# Designing a nanobody against ribosomal protein uL24

The target is large ribosomal subunit protein uL24 from Acidobacteriota: MAGVKRSKIKKNDQVEIIAGRDKGKRGRVLEVAPAKGKIKIEGAGMIKRHQRANPQSNRGGGIIEKEAFIDISNVQLIDPQSGKPTRIKYHLESDGSKTRVSATSGDSIEK

The starting binder is a nanobody: QVQLVESGGGLVQPGGSLRLSCAASGFEVYYFDMYWVRQAPGKGPEWLSHMSSGGGTTKYTDSVKGRFTISRDNAKNTLYLQMNSLKPDDTAVYYCVATPFGYSERDYWGQGTQVTVSS

The target site combines strand residues, including Gln14, Arg26, Ile78, Gly83 and Lys84, with the Pro80–Ser82 loop. Both chains are numbered sequentially, without an antibody scheme.

In the binder's CDR1 loop, Glu28 forms a salt bridge with target Lys84, Tyr31 makes a backbone hydrogen bond to Arg26, and Phe32 rests against Ser82. Ser53 in CDR2 also hydrogen-bonds to target Arg26, while CDR3 covers Gln14, Ile78 and Pro80.

All structures and outcomes here are computed predictions, untested by experiment. Each candidate is built from and compared with the reference, the best design so far.

## 1. F101Y

Problem: What does F101Y, adding a hydroxyl in CDR3, do?

Solution: The modelled interaction gets weaker. Binder Phe101 lies against target Gln14, Arg26, Gly27 and Ile78, whereas the tyrosine variant cannot be placed reliably. Burying a hydroxyl here may be costly.

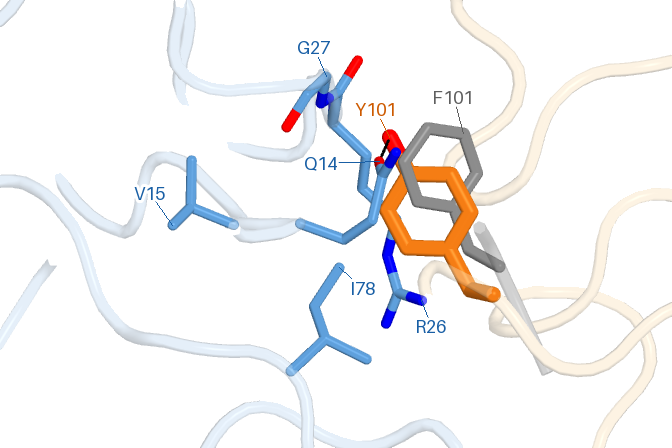
F101Y beside target Gln14, Arg26, Gly27 and Ile78, with the old side chain gray, the new one orange and target residues blue. These views use one predicted model apiece and draw its polar contacts as dashes; the text follows the consensus of the predictions, so the two can differ.

## 2. F32Y

Problem: How does the same addition fare in CDR1, as F32Y?

Solution: It comes out behind in the prediction. Binder Phe32 touches target Ser82, but the tyrosine's position is uncertain. A polar neighbor apparently does not guarantee a hydroxyl a partner.

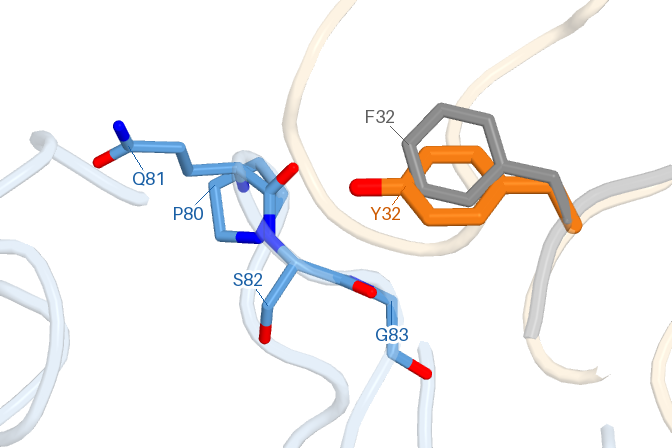
F32Y overlaid on the reference pose, near target Pro80 through Gly83.

## 3. F32L

Problem: What if F32L supplies a smaller, nonaromatic side chain?

Solution: Predicted binding weakens. No dependable arrangement replaces the ring's contact with target Ser82, suggesting that a flat face suits this loop better than a branched chain.

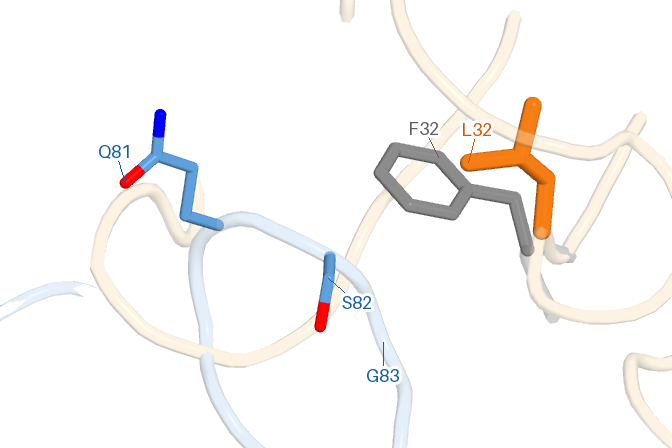
F32L on the reference pose, beside target Gln81, Ser82 and Gly83.

## 4. G55F

Problem: What happens when G55F puts a ring into CDR2?

Solution: The modelled interaction gets stronger, and G55F enters the reference. Binder Gly55 has no lasting target contact, while Phe55 reaches target Gly24 and Lys25. Glycine's exposed backbone and lysine's hydrocarbon stem plausibly offer the ring a resting surface.

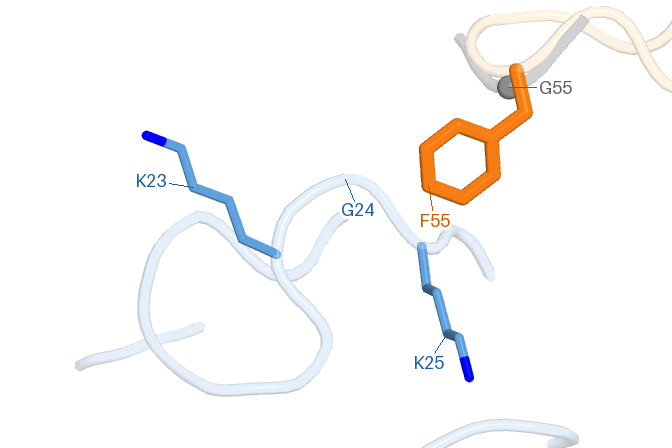
G55F beside target Lys23, Gly24 and Lys25.

## 5. Y31F+F32Y+F55V

Problem: How does Y31F+F32Y+F55V fare, moving a CDR1 hydroxyl and shrinking the CDR2 side chain?

Solution: It falls far behind in the prediction. In the reference, binder Tyr31 meets target Arg26, Gly83 and Lys84, Phe32 meets Ser82, and Phe55 meets Gly24 and Lys25. The candidate has no trustworthy placement, and the blame cannot be apportioned.

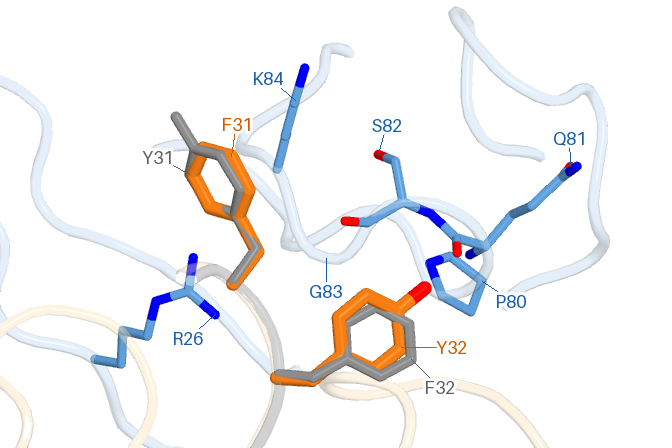
Y31F+F32Y overlaid on the reference pose, near target Arg26, Ser82 and Lys84.

## 6. F101L

Problem: What comes of F101L, which keeps this CDR3 position hydrophobic?

Solution: The modelled interaction gets much weaker. Binder Phe101 now covers target Arg26, Gly27 and Ile78, while leucine's contacts are unresolved. With these neighboring binder residues, the smaller side chain may provide too little packing.

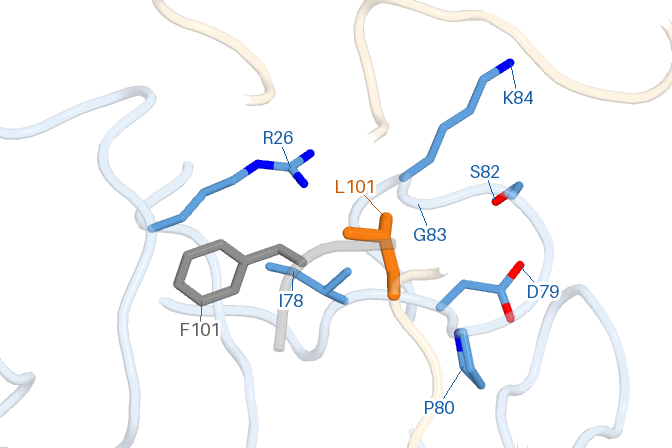
F101L on the reference pose, near target Arg26, Ile78 and Gly83.

## 7. Y31W

Problem: How does a larger CDR1 ring, Y31W, compare?

Solution: It comes out far behind in the prediction. Binder Tyr31 bonds to target Arg26 and lies along Gly83 and Lys84. Tryptophan leaves the docking uncertain, perhaps because its bulk fits poorly against that strand.

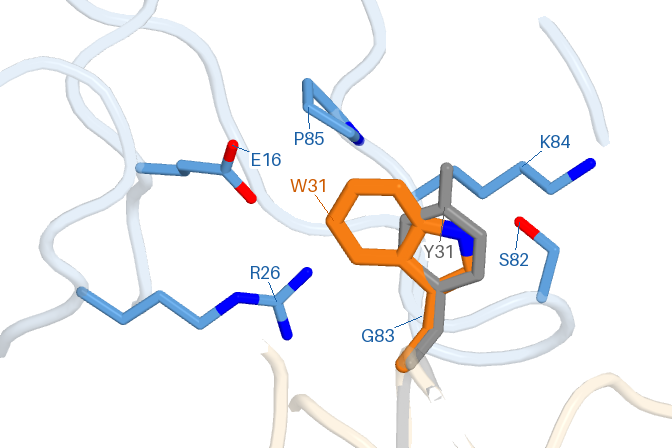
Y31W superimposed on the reference pose, beside target Arg26, Gly83 and Lys84.

## 8. F101Y

Problem: What does F101Y do now that binder Phe55 is present?

Solution: Predicted binding drops sharply. Phenylalanine's packing against target Arg26, Gly27 and Ile78 again has no reliable replacement, so the added CDR2 contact does not rescue tyrosine.

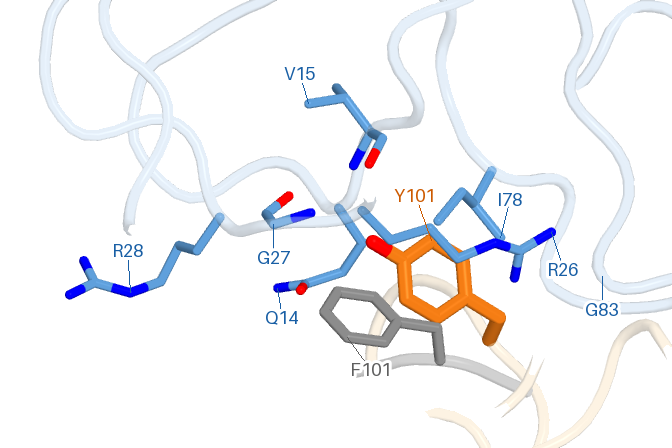
F101Y on the reference pose, near target Gln14, Arg26, Gly27 and Ile78.

## 9. Y103T

Problem: What if Y103T trades a CDR3 ring for a short, hydroxyl-bearing side chain?

Solution: A much weaker modelled interaction results. Binder Tyr103 touches target Gln14, Ile78 and Pro80 and hydrogen-bonds to the Ile78 backbone. Threonine, whose placement is unclear, is probably too short to do the same.

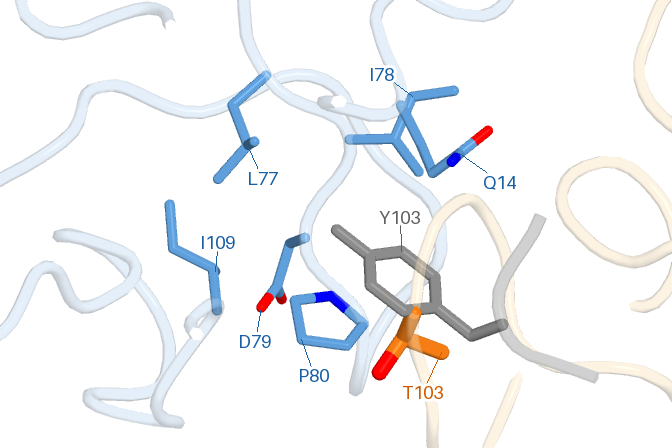
Y103T overlaid on the reference pose, beside target Gln14, Ile78 and Pro80.

## 10. Y31N+F32W+S53A

Problem: How does Y31N+F32W+S53A fare, reshaping CDR1 and removing a CDR2 hydroxyl?

Solution: The prediction puts it far behind. Binder Tyr31 and Ser53 both hydrogen-bond to target Arg26, and Phe32 touches Ser82. With all three changed and no credible complex, no single mutation can be blamed.

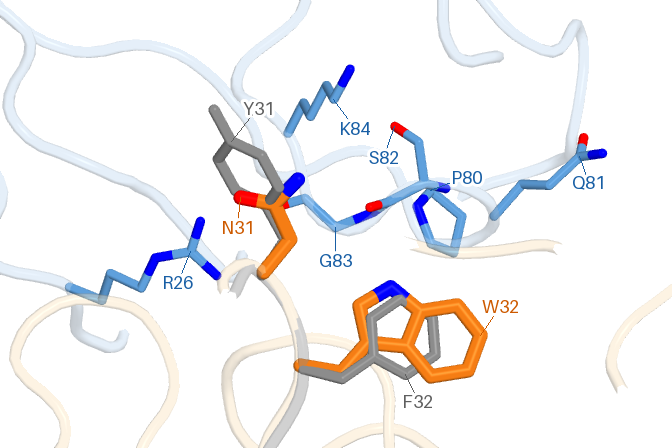
Y31N+F32W on the reference pose, near target Arg26, Ser82 and Lys84.

## 11. Y31I+F55G+G102A

Problem: What follows from Y31I+F55G+G102A, one mutation in each CDR?

Solution: The modelled interaction weakens greatly, and its geometry is doubtful. The binder gives up the rings facing target Gly83, Lys84, Gly24 and Lys25, and adds a methyl where its Gly102 grazes Gln14. Lost packing is a likely contributor.

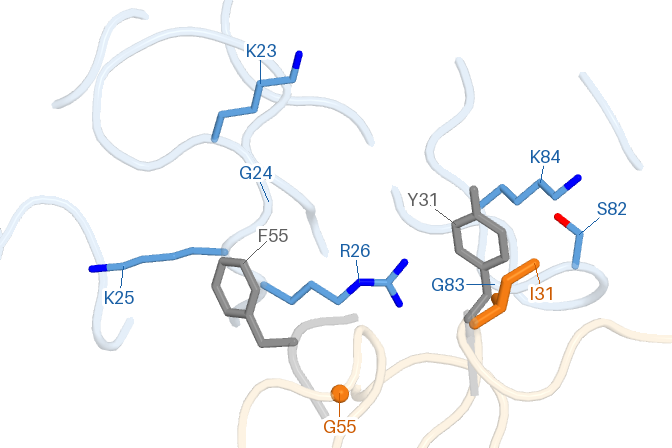
Y31I+F55G on the reference pose, near target Gly24, Lys25, Gly83 and Lys84.

## 12. G102L

Problem: What happens when G102L gives a CDR3 glycine a side chain?

Solution: The candidate lands far behind in the prediction. Binder Gly102 only brushes target Gln14, and leucine finds no settled position. The loop may need glycine's small size or backbone freedom.

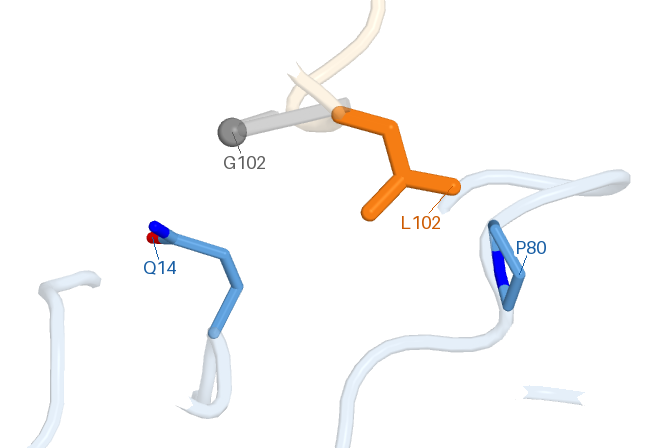
G102L beside target Gln14 and Pro80.

## 13. Y31N+F55Q+P100L

Problem: How does Y31N+F55Q+P100L compare, exchanging two rings for amides and a CDR3 proline for leucine?

Solution: Predicted binding is much weaker. Binder Tyr31 and Phe55 cover target strand residues, and Pro100 meets target Pro80. Their replacements cannot be located with confidence, so the cause stays open.

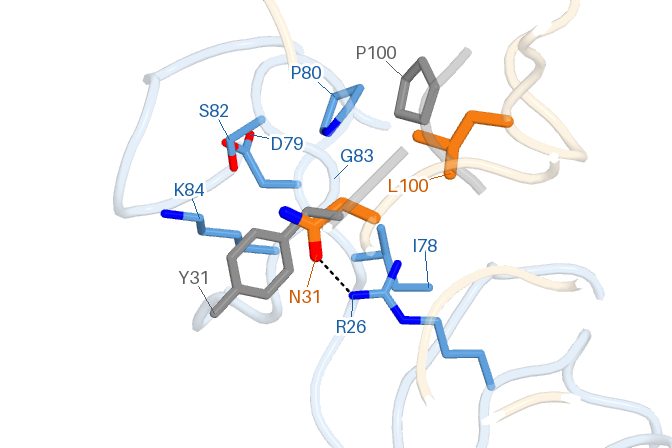
Y31N+P100L near target Arg26, Pro80, Gly83 and Lys84.

## 14. P100V

Problem: What does P100V, a small branched replacement in CDR3, do alone?

Solution: It comes out ahead in the prediction and joins G55F in the reference. Binder Val100 keeps proline's contact with target Pro80 and adds Gly83, although binder Phe55 loses Lys25. Valine may fit this turn more closely or relax the binder's backbone.

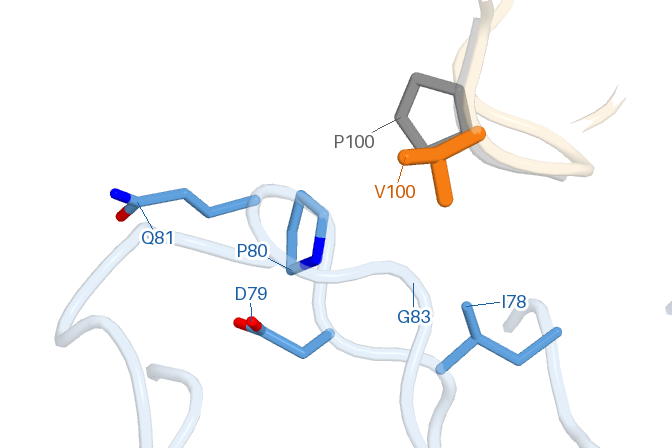
P100V beside target Ile78, Pro80 and Gly83.

## 15. F32W+F101L+D107K

Problem: What comes of F32W+F101L+D107K, which enlarges a CDR1 ring, removes a CDR3 ring and reverses a CDR3 charge?

Solution: The modelled interaction gets stronger, and all three mutations carry forward. Binder Trp32 still rests on target Ser82 and adds a hydrogen bond to its backbone, presumably through the indole NH that phenylalanine lacks. Leu101 keeps target Arg26 and gains Gln14 but gives up Gly27 and Ile78. Binder position 107 makes no steady target contact before or after.

Elsewhere, binder Ser53, Phe55 and Tyr103 gain packing against target Arg26, Lys25 and Ile109, respectively. Binder Val100 loses target Gly83, Tyr103 loses Gln14, and Arg106 loses its salt bridge to the target's own Asp107. The new hydrogen bond is an appealing explanation, but no mutation is isolated. F101L's earlier failure suggests that context matters.

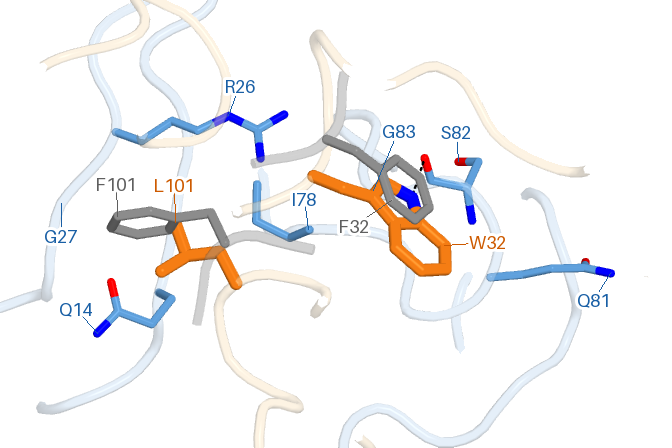
F101L+F32W near target Gln14, Arg26, Ile78 and Ser82.

## 16. W32F+S53A+L101F

Problem: What if W32F+S53A+L101F restores both phenylalanines and removes the CDR2 hydroxyl?

Solution: The modelled interaction gets weaker. Binder Phe32 and Ala53 still touch target Ser82 and Arg26, respectively, but lose their hydrogen bonds, and Tyr103 loses Ile109. In return, binder Phe101 regains target Gly27 and Ile78, Val100 regains Gly83, Arg106 recovers its salt bridge, and Gly102 makes a backbone hydrogen bond to Lys111. The lost interactions seem to matter more than those gained.

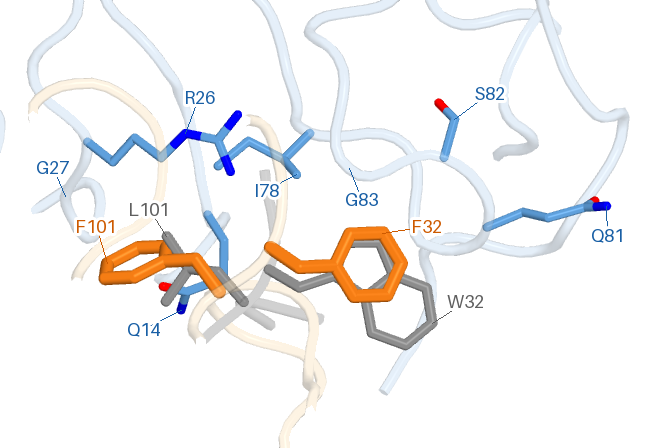
L101F+W32F near target Arg26, Gly27, Ile78 and Ser82.

## 17. Y103H

Problem: How does Y103H, a smaller polar ring in CDR3, fare?

Solution: The prediction is about level, and the reference keeps tyrosine. Binder His103 retains the hydrogen bond to the target's Ile78 backbone and the contacts with Pro80 and Ile109, losing only the packing against Ile78. Unlike threonine, either ring apparently reaches far enough.

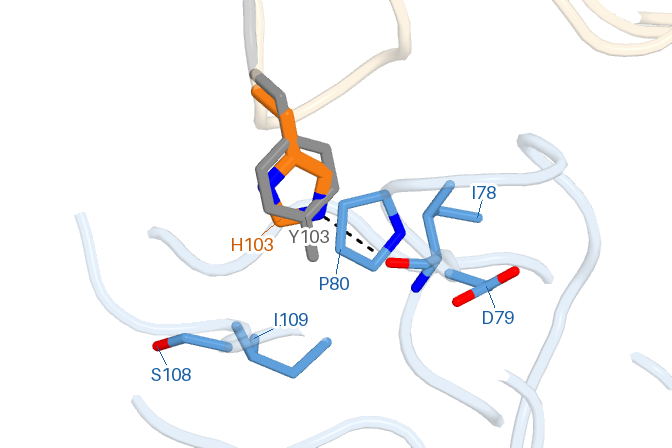
Y103H beside target Ile78, Pro80 and Ile109.

## The final design and what the target wants

The best design is candidate 15, carrying F32W+G55F+P100V+F101L+D107K. It comes out far ahead of the start in the prediction, with a confidently modelled interface.

Its sequence is: QVQLVESGGGLVQPGGSLRLSCAASGFEVYYWDMYWVRQAPGKGPEWLSHMSSGFGTTKYTDSVKGRFTISRDNAKNTLYLQMNSLKPDDTAVYYCVATVLGYSERKYWGQGTQVTVSS

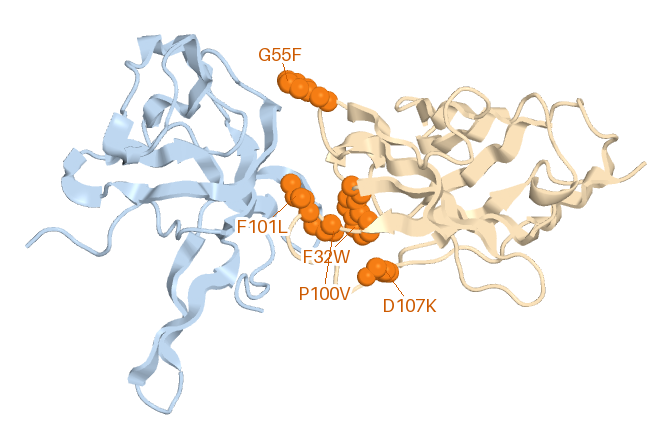
The final complex, with the target pale blue, the binder pale orange and side chains that differ from the start as orange spheres.

The predictions favor a binder that lays rings against this surface and hydrogen-bonds to its exposed backbone. In CDR1, that means Tyr31 along target Gly83 and Lys84 and, within the final combination, Trp32 bonded to Ser82. Binder Glu28, never varied, pairs with target Lys84. In CDR2, Ser53 bonds to target Arg26, and Phe55 covers Gly24 and Lys25.

In CDR3, they favor valine at 100 against target Pro80, a hydrophobic residue at 101 against Arg26, glycine at 102, and tyrosine or histidine at 103 to reach the Ile78 backbone. They disfavor replacing binder Tyr31, tyrosine at 32 or 101, leucine at 32 or 102, and threonine at 103. Leucine at 101 is favored only alongside F32W and D107K, so those three are best kept together.